The target is ribosome-associated translation inhibitor RaiA, from an Acidobacteriota bacterium.

Target sequence: MTSGGGQPVRLNLTGRHVSISEELHALVEAQVERVDRIMKDSAVSARVVLDLEGGRHCVDVKVHAREDHILPGAAEAESWDASLHAAFDKVLHQAHTVKGKWESRNRRGAKAGAVPGKPPETATA

Starting nanobody, numbered sequentially along the chain: QVQLQESGGGLVQPGGSLRLSCAASGSDIDIDLMGWYRQPPGKQREWVATITLGLRAYYADSVKGRFAISRDNAKNTVYLQMNDLKPEDTAVYYCNAQSNYSPSWGQGTQVTVSS

Folding the sequences together gives this model.
Amino acid sequence: MTSGGGQPVRLNLTGRHVSISEELHALVEAQVERVDRIMKDSAVSARVVLDLEGGRHCVDVKVHAREDHILPGAAEAESWDASLHAAFDKVLHQAHTVKGKWESRNRRGAKAGAVPGKPPETATA
Amino acid sequence: QVQLQESGGGLVQPGGSLRLSCAASGSDIDIDLMGWYRQPPGKQREWVATITLGLRAYYADSVKGRFAISRDNAKNTVYLQMNDLKPEDTAVYYCNAQSNYSPSWGQGTQVTVSS
């Protein structure tokens, strides 16, 4: 069974007081790719809100992960490049913690032997 | 800090090609995104292309199909293959790299497309 083939993270991107240019959309997509690469199949969607207030480039990110975890990140900076990276760094810092818990929990569950009647790819989540 | 060095610029006729390179070095090398921006004469700097550590590429509409960004993660080097060049591609091209903390910029390399 090949790994890494999960569904792409769905992106919901909203601009407040800012038009979403090609560059801005691509920068957000690149940050979402960071989430997808690091969290692999654990990330489901990302909600990103961008707001430009008085020169402050405000970013609010919420990543919806499996088991209904929501990983928030928010930042502001003097450029979109910097604020996006900072906001997503906060998400990814939390993701490492949650990923460790999932991996630990999965290991303990498998120790008891096969799950009776386990459906295809039911691996206990 | 990440230090960036661009190369490969020059003078080329319309329809021609150039390949830009940008090598990253420094003590704090964990580069998630690398990319290219350009500043045409008398205009503001504009985005051209971005590539992730996972090698996924993104392009401005004005260059899609003509430019290809790539990177060699072992060498921390990003490339921009520019084909079918047009006079409006004339600009100083800047390499950009984004590490965990802050973006870094190169000093720029001139590309001139002129008949």

Every structure and binding outcome here is computed, not measured.

## Trial 1: Q98E

The Q98E change seems to hurt predicted binding badly. In the binder's CDR3, Q98 hydrogen-bonds to target D81 and rests against H85. With glutamate there, no reliable pose emerges, plausibly because one negative charge now faces another. The starting design remains the current lead.

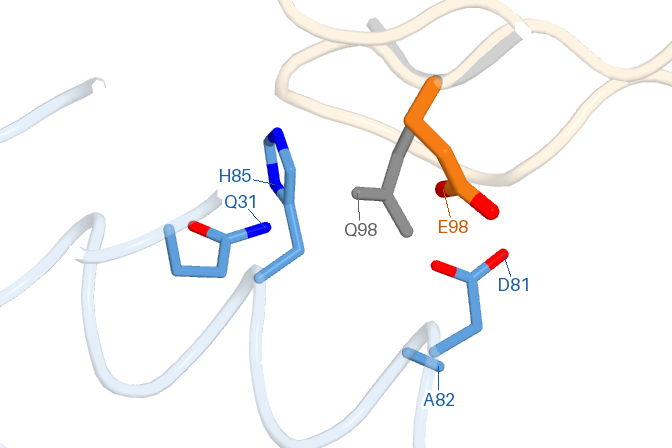
Q98E, with the old side chain gray, the new one orange, and target Q31, D81, A82 and H85 blue. In every panel, a dashed line is a polar contact in that particular model; the discussion ignores those that don't recur across predictions.

## Trial 2: P103L

As for P103L, the binder ends up with about the same predicted affinity. This CDR3 proline only grazes target D81, whereas leucine leans on H85. The pose shifts: binder Q98 gains a hydrogen bond to target R34, but contacts with target E22, E23 and E33 are lost. The gains and losses may cancel, and proline stays.

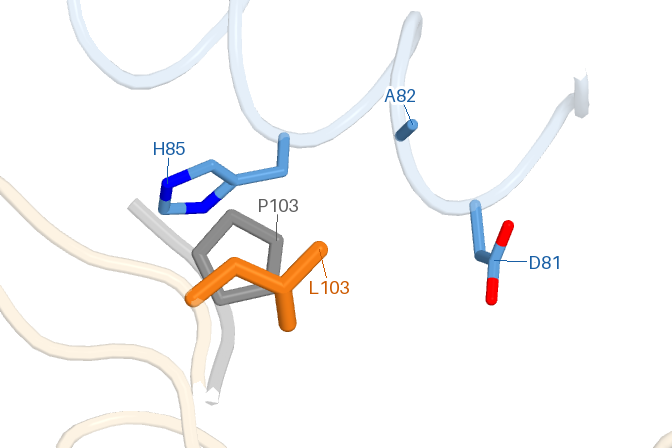
P103L beside target D81, A82 and H85.

## Trial 3: T52N

Modeling suggests that, with T52N, the binder loses a great deal of affinity. In CDR2, T52 sits against target A30 and E33 and hydrogen-bonds to the latter. Asparagine is polar too, yet it yields no convincing pose, so threonine's compact, branched shape probably matters.

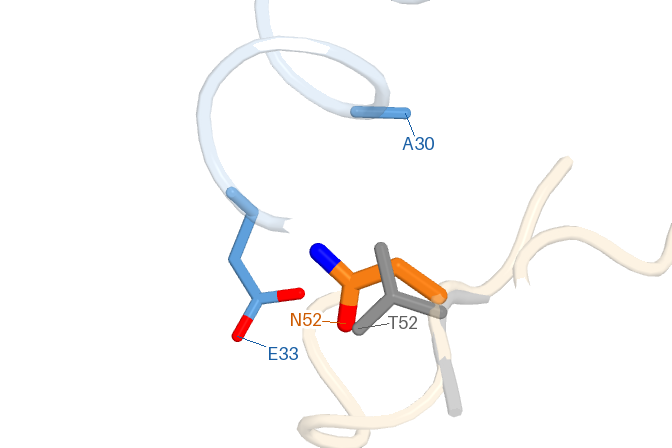
T52N beside target A30 and E33.

## Trial 4: L53Q

In silico, L53Q should leave affinity much as it is. The CDR2 leucine lies against target R37, and glutamine keeps that contact while adding a hydrogen bond. In a shifted pose, binder G54 bonds to target E33 through its backbone, and binder R56 trades its contact with E33 for a salt bridge to E29. Extra polar contacts need not bring a gain, and we keep leucine.

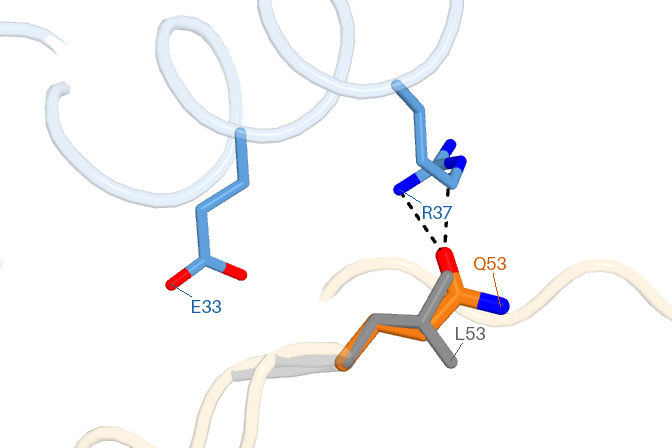
L53Q near target E33 and R37.

## Trial 5: G54E

When G54E is applied, predicted binding weakens. This CDR2 glycine just brushes target E33 and R37, and the variant cannot be placed with confidence. Glutamate may repel E33, or the loop may need glycine's backbone freedom.

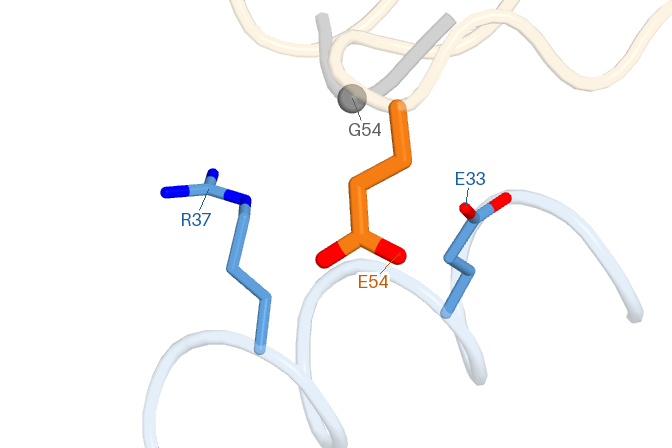
G54E near target E33 and R37.

## Trial 6: Y101R

The Y101R change seems to help predicted binding greatly. Yet at this CDR3 position, tyrosine and arginine both only skim target H85, so their own contacts don't explain it.

What does change is the pose. Binder L33 now meets target A26 and L27, and binder T50 reaches A26 as W47 leaves it. Binder R56 no longer rests on target E33, and binder D61 moves away from the like charge of target E22. The benefit may come from this reseating. Y101R joins the current lead.

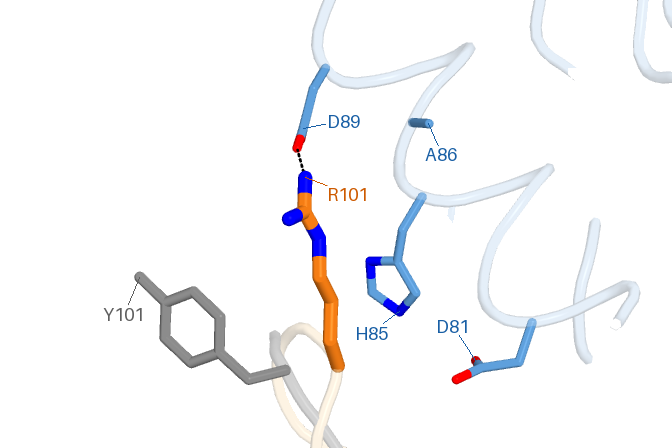
Y101R with target D81, H85, A86 and D89.

## Trial 7: R56L

As for R56L, the binder is predicted to bind about as well as before. In the current lead, this CDR2 arginine lies along target E29 and forms a salt bridge with it. Leucine keeps the contact without the charge, which suggests that this bridge contributes little. Arginine stays.

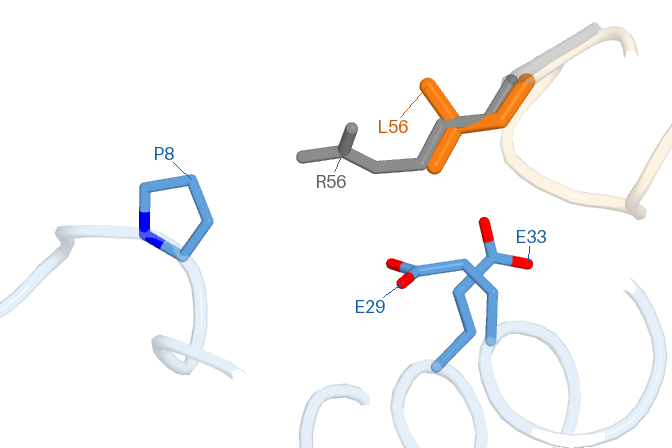
R56L with target P8, E29 and E33.

## Trial 8: T52R

Modeling suggests that T52R costs the binder affinity. Threonine's hydrogen bond and close fit to target E33 disappear. In a different pose, arginine reaches the backbone of target V9, lies against E29 and pairs with D36. As with asparagine, the likely lesson is that a larger side chain cannot reproduce threonine's fit.

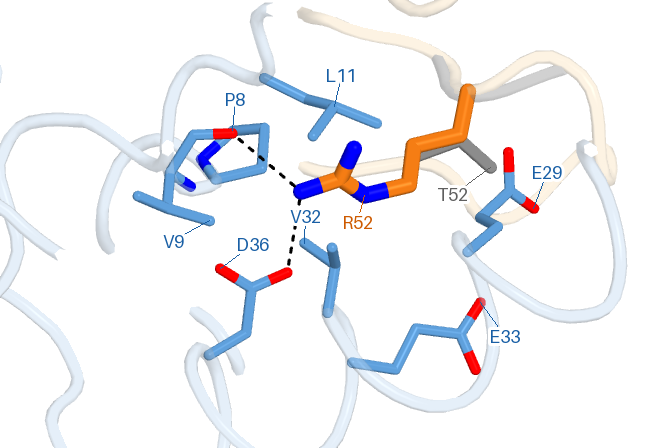
T52R among target residues including V9, E29, E33 and D36.

## Trial 9: D32G

In silico, D32G should lower affinity. In CDR1, D32 nestles against target R34 and forms a salt bridge with R37. Glycine holds no lasting contact, and neighbouring binder L33 slips off target A26. This positive patch appears to want an acidic partner.

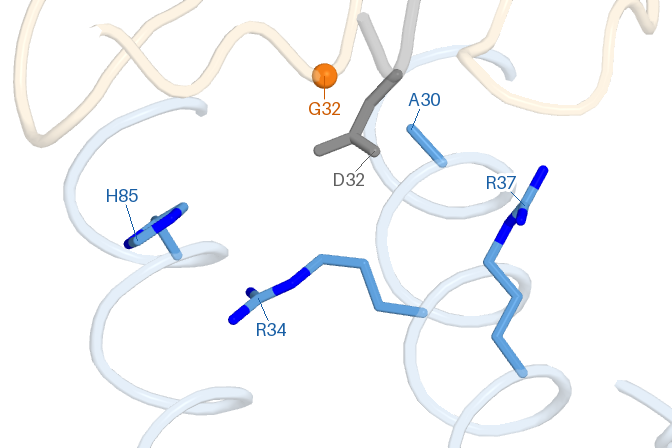
D32G with target A30, R34, R37 and H85.

## Trial 10: D32W

When D32W is applied, the hold on the target is expected to weaken. Tryptophan spreads over target A30, Q31 and R34, but gives up the salt bridge to R37. Binder L33 and R56 lose contacts, and binder D61 again approaches target E22. Added surface apparently cannot replace the charge.

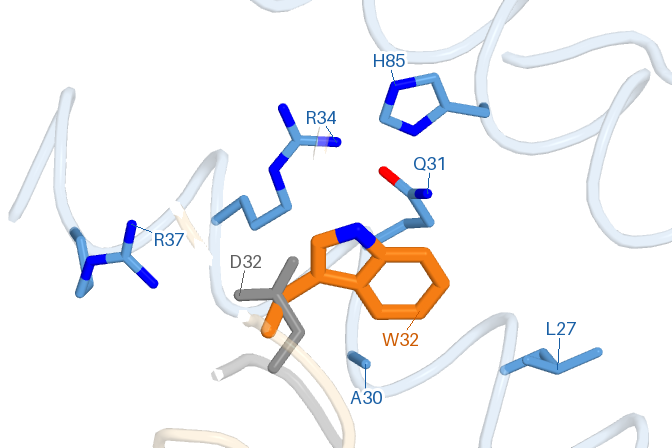
D32W among target residues including A30, Q31, R34 and R37.

## Trial 11: Y58A

The Y58A change seems to hurt modelled binding. The CDR2 tyrosine lies across H25, A26 and E29 on a target helix, while alanine scarcely reaches A26. Binder L33, T50 and R56 also lose contacts, and binder D61 nears target E22. The ring probably helps seat this whole region.

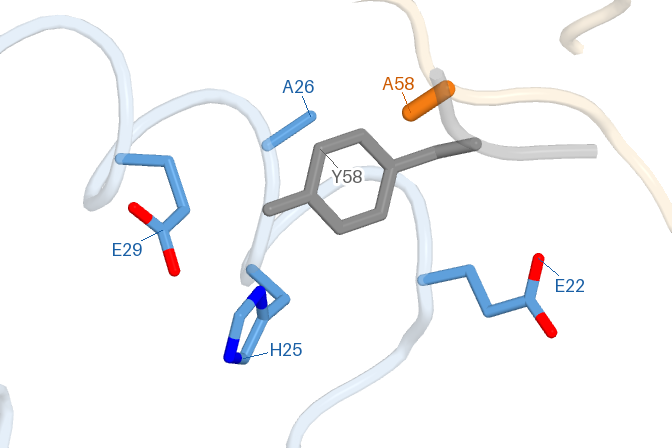
Y58A facing target E22, H25, A26 and E29.

## Trial 12: N100G

As for N100G, the binder ends up binding better in the prediction. In CDR3, the backbone of N100 hydrogen-bonds to target H85, which glycine hardly contacts. Elsewhere, though, binder D30 gains a salt bridge to target R37, and binder P103 settles against target D81. A more flexible loop may permit these adjustments. We carry N100G forward alongside Y101R.

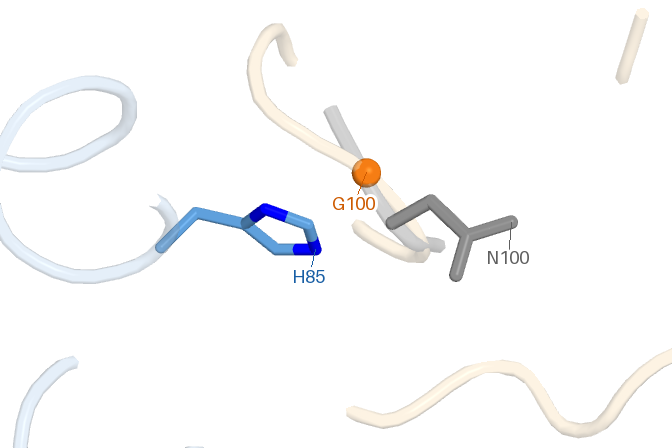
N100G beside target H85.

## Trial 13: Q98H

Modeling suggests that, with Q98H, the binder gains affinity. In the current lead, glutamine simply rests against target D81. Histidine hydrogen-bonds to D81 and also contacts target L27, although binder T50 leaves target A26. A ring that can donate a hydrogen bond plausibly suits this partly acidic, partly greasy spot, and glutamate offers neither feature. Q98H enters the current lead.

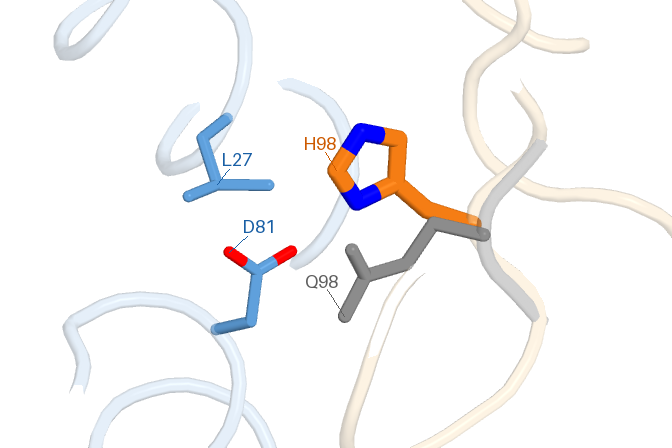
Q98H with target L27 and D81.

## Trial 14: Y58F

In silico, Y58F should make little difference to affinity. Phenylalanine covers target H25, A26 and E29 just as tyrosine does. Set that beside the alanine result, and it looks as though the ring does the work while the hydroxyl is dispensable. Tyrosine stays.

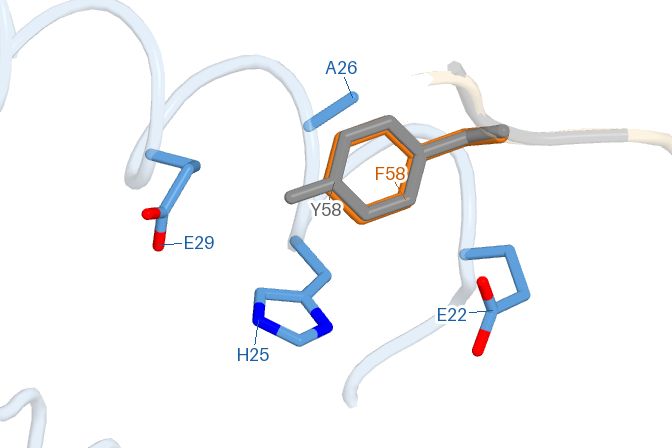
Y58F facing target E22, H25, A26 and E29.

## Trial 15: P103E

When P103E is applied, binding is predicted to weaken. Proline's contact with target D81 gives way to two acids side by side. Binder R101 gains a salt bridge to target D89, and binder T50 regains A26. But R101 loses its backbone hydrogen bond and contact with target A82, and binder H98 leaves target L27. Since leucine is tolerated here in the starting design, charge repulsion is the likelier cause than the loss of proline.

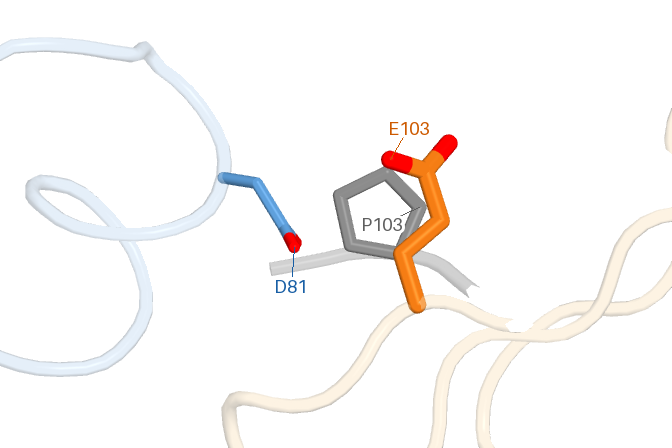
P103E beside target D81.

## Trial 16: D32L

The D32L change seems to hurt predicted binding severely. In the current lead, D32 forms salt bridges with target R34 and R37. Leucine still touches R34 but cannot pair with either charge, and binder Y58 loses its contact with target E29. Leucine is much closer to aspartate in shape than glycine or tryptophan is, so this again points to the charge.

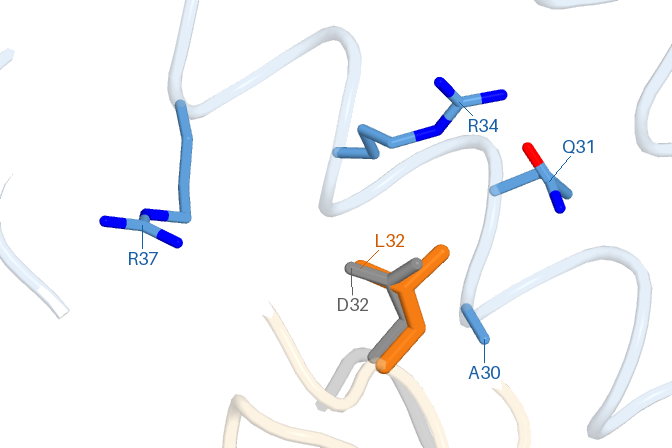
D32L with target A30, Q31, R34 and R37.

## What this target wants

The best design carries Q98H/N100G/Y101R. It is predicted to bind far better than the start, and its interface is modelled with confidence.

Final sequence: QVQLQESGGGLVQPGGSLRLSCAASGSDIDIDLMGWYRQPPGKQREWVATITLGLRAYYADSVKGRFAISRDNAKNTVYLQMNDLKPEDTAVYYCNAHSGRSPSWGQGTQVTVSS

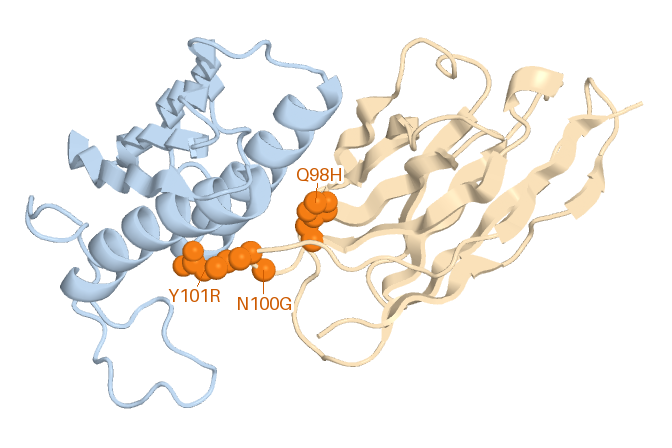
The final complex, with the target pale blue, the binder pale orange and Q98H/N100G/Y101R as orange spheres.

So what do the predictions favor? Along the target helix from E22 to R37, they favor an acid at binder position 32, facing target R34 and R37. They favor a compact threonine at 52, bonded to target E33, and an aromatic ring at 58, over target H25, A26 and E29. Binder L33, Y37 and W47 also line this helix, though no mutation tests them.

In CDR3, they favor histidine at 98, between target L27 and D81, with glycine at 100 and arginine at 101. That arginine brings the largest step, perhaps by reseating the binder, and in the final design it lies against target A82 and H85.

Binder positions 53 and 56 look more forgiving. The predictions argue against removing the charge at 32, enlarging 52 or stripping the ring from 58. They also argue against placing glutamate near the target's own acids, whether at 54 beside E33 or at 98 and 103 beside D81.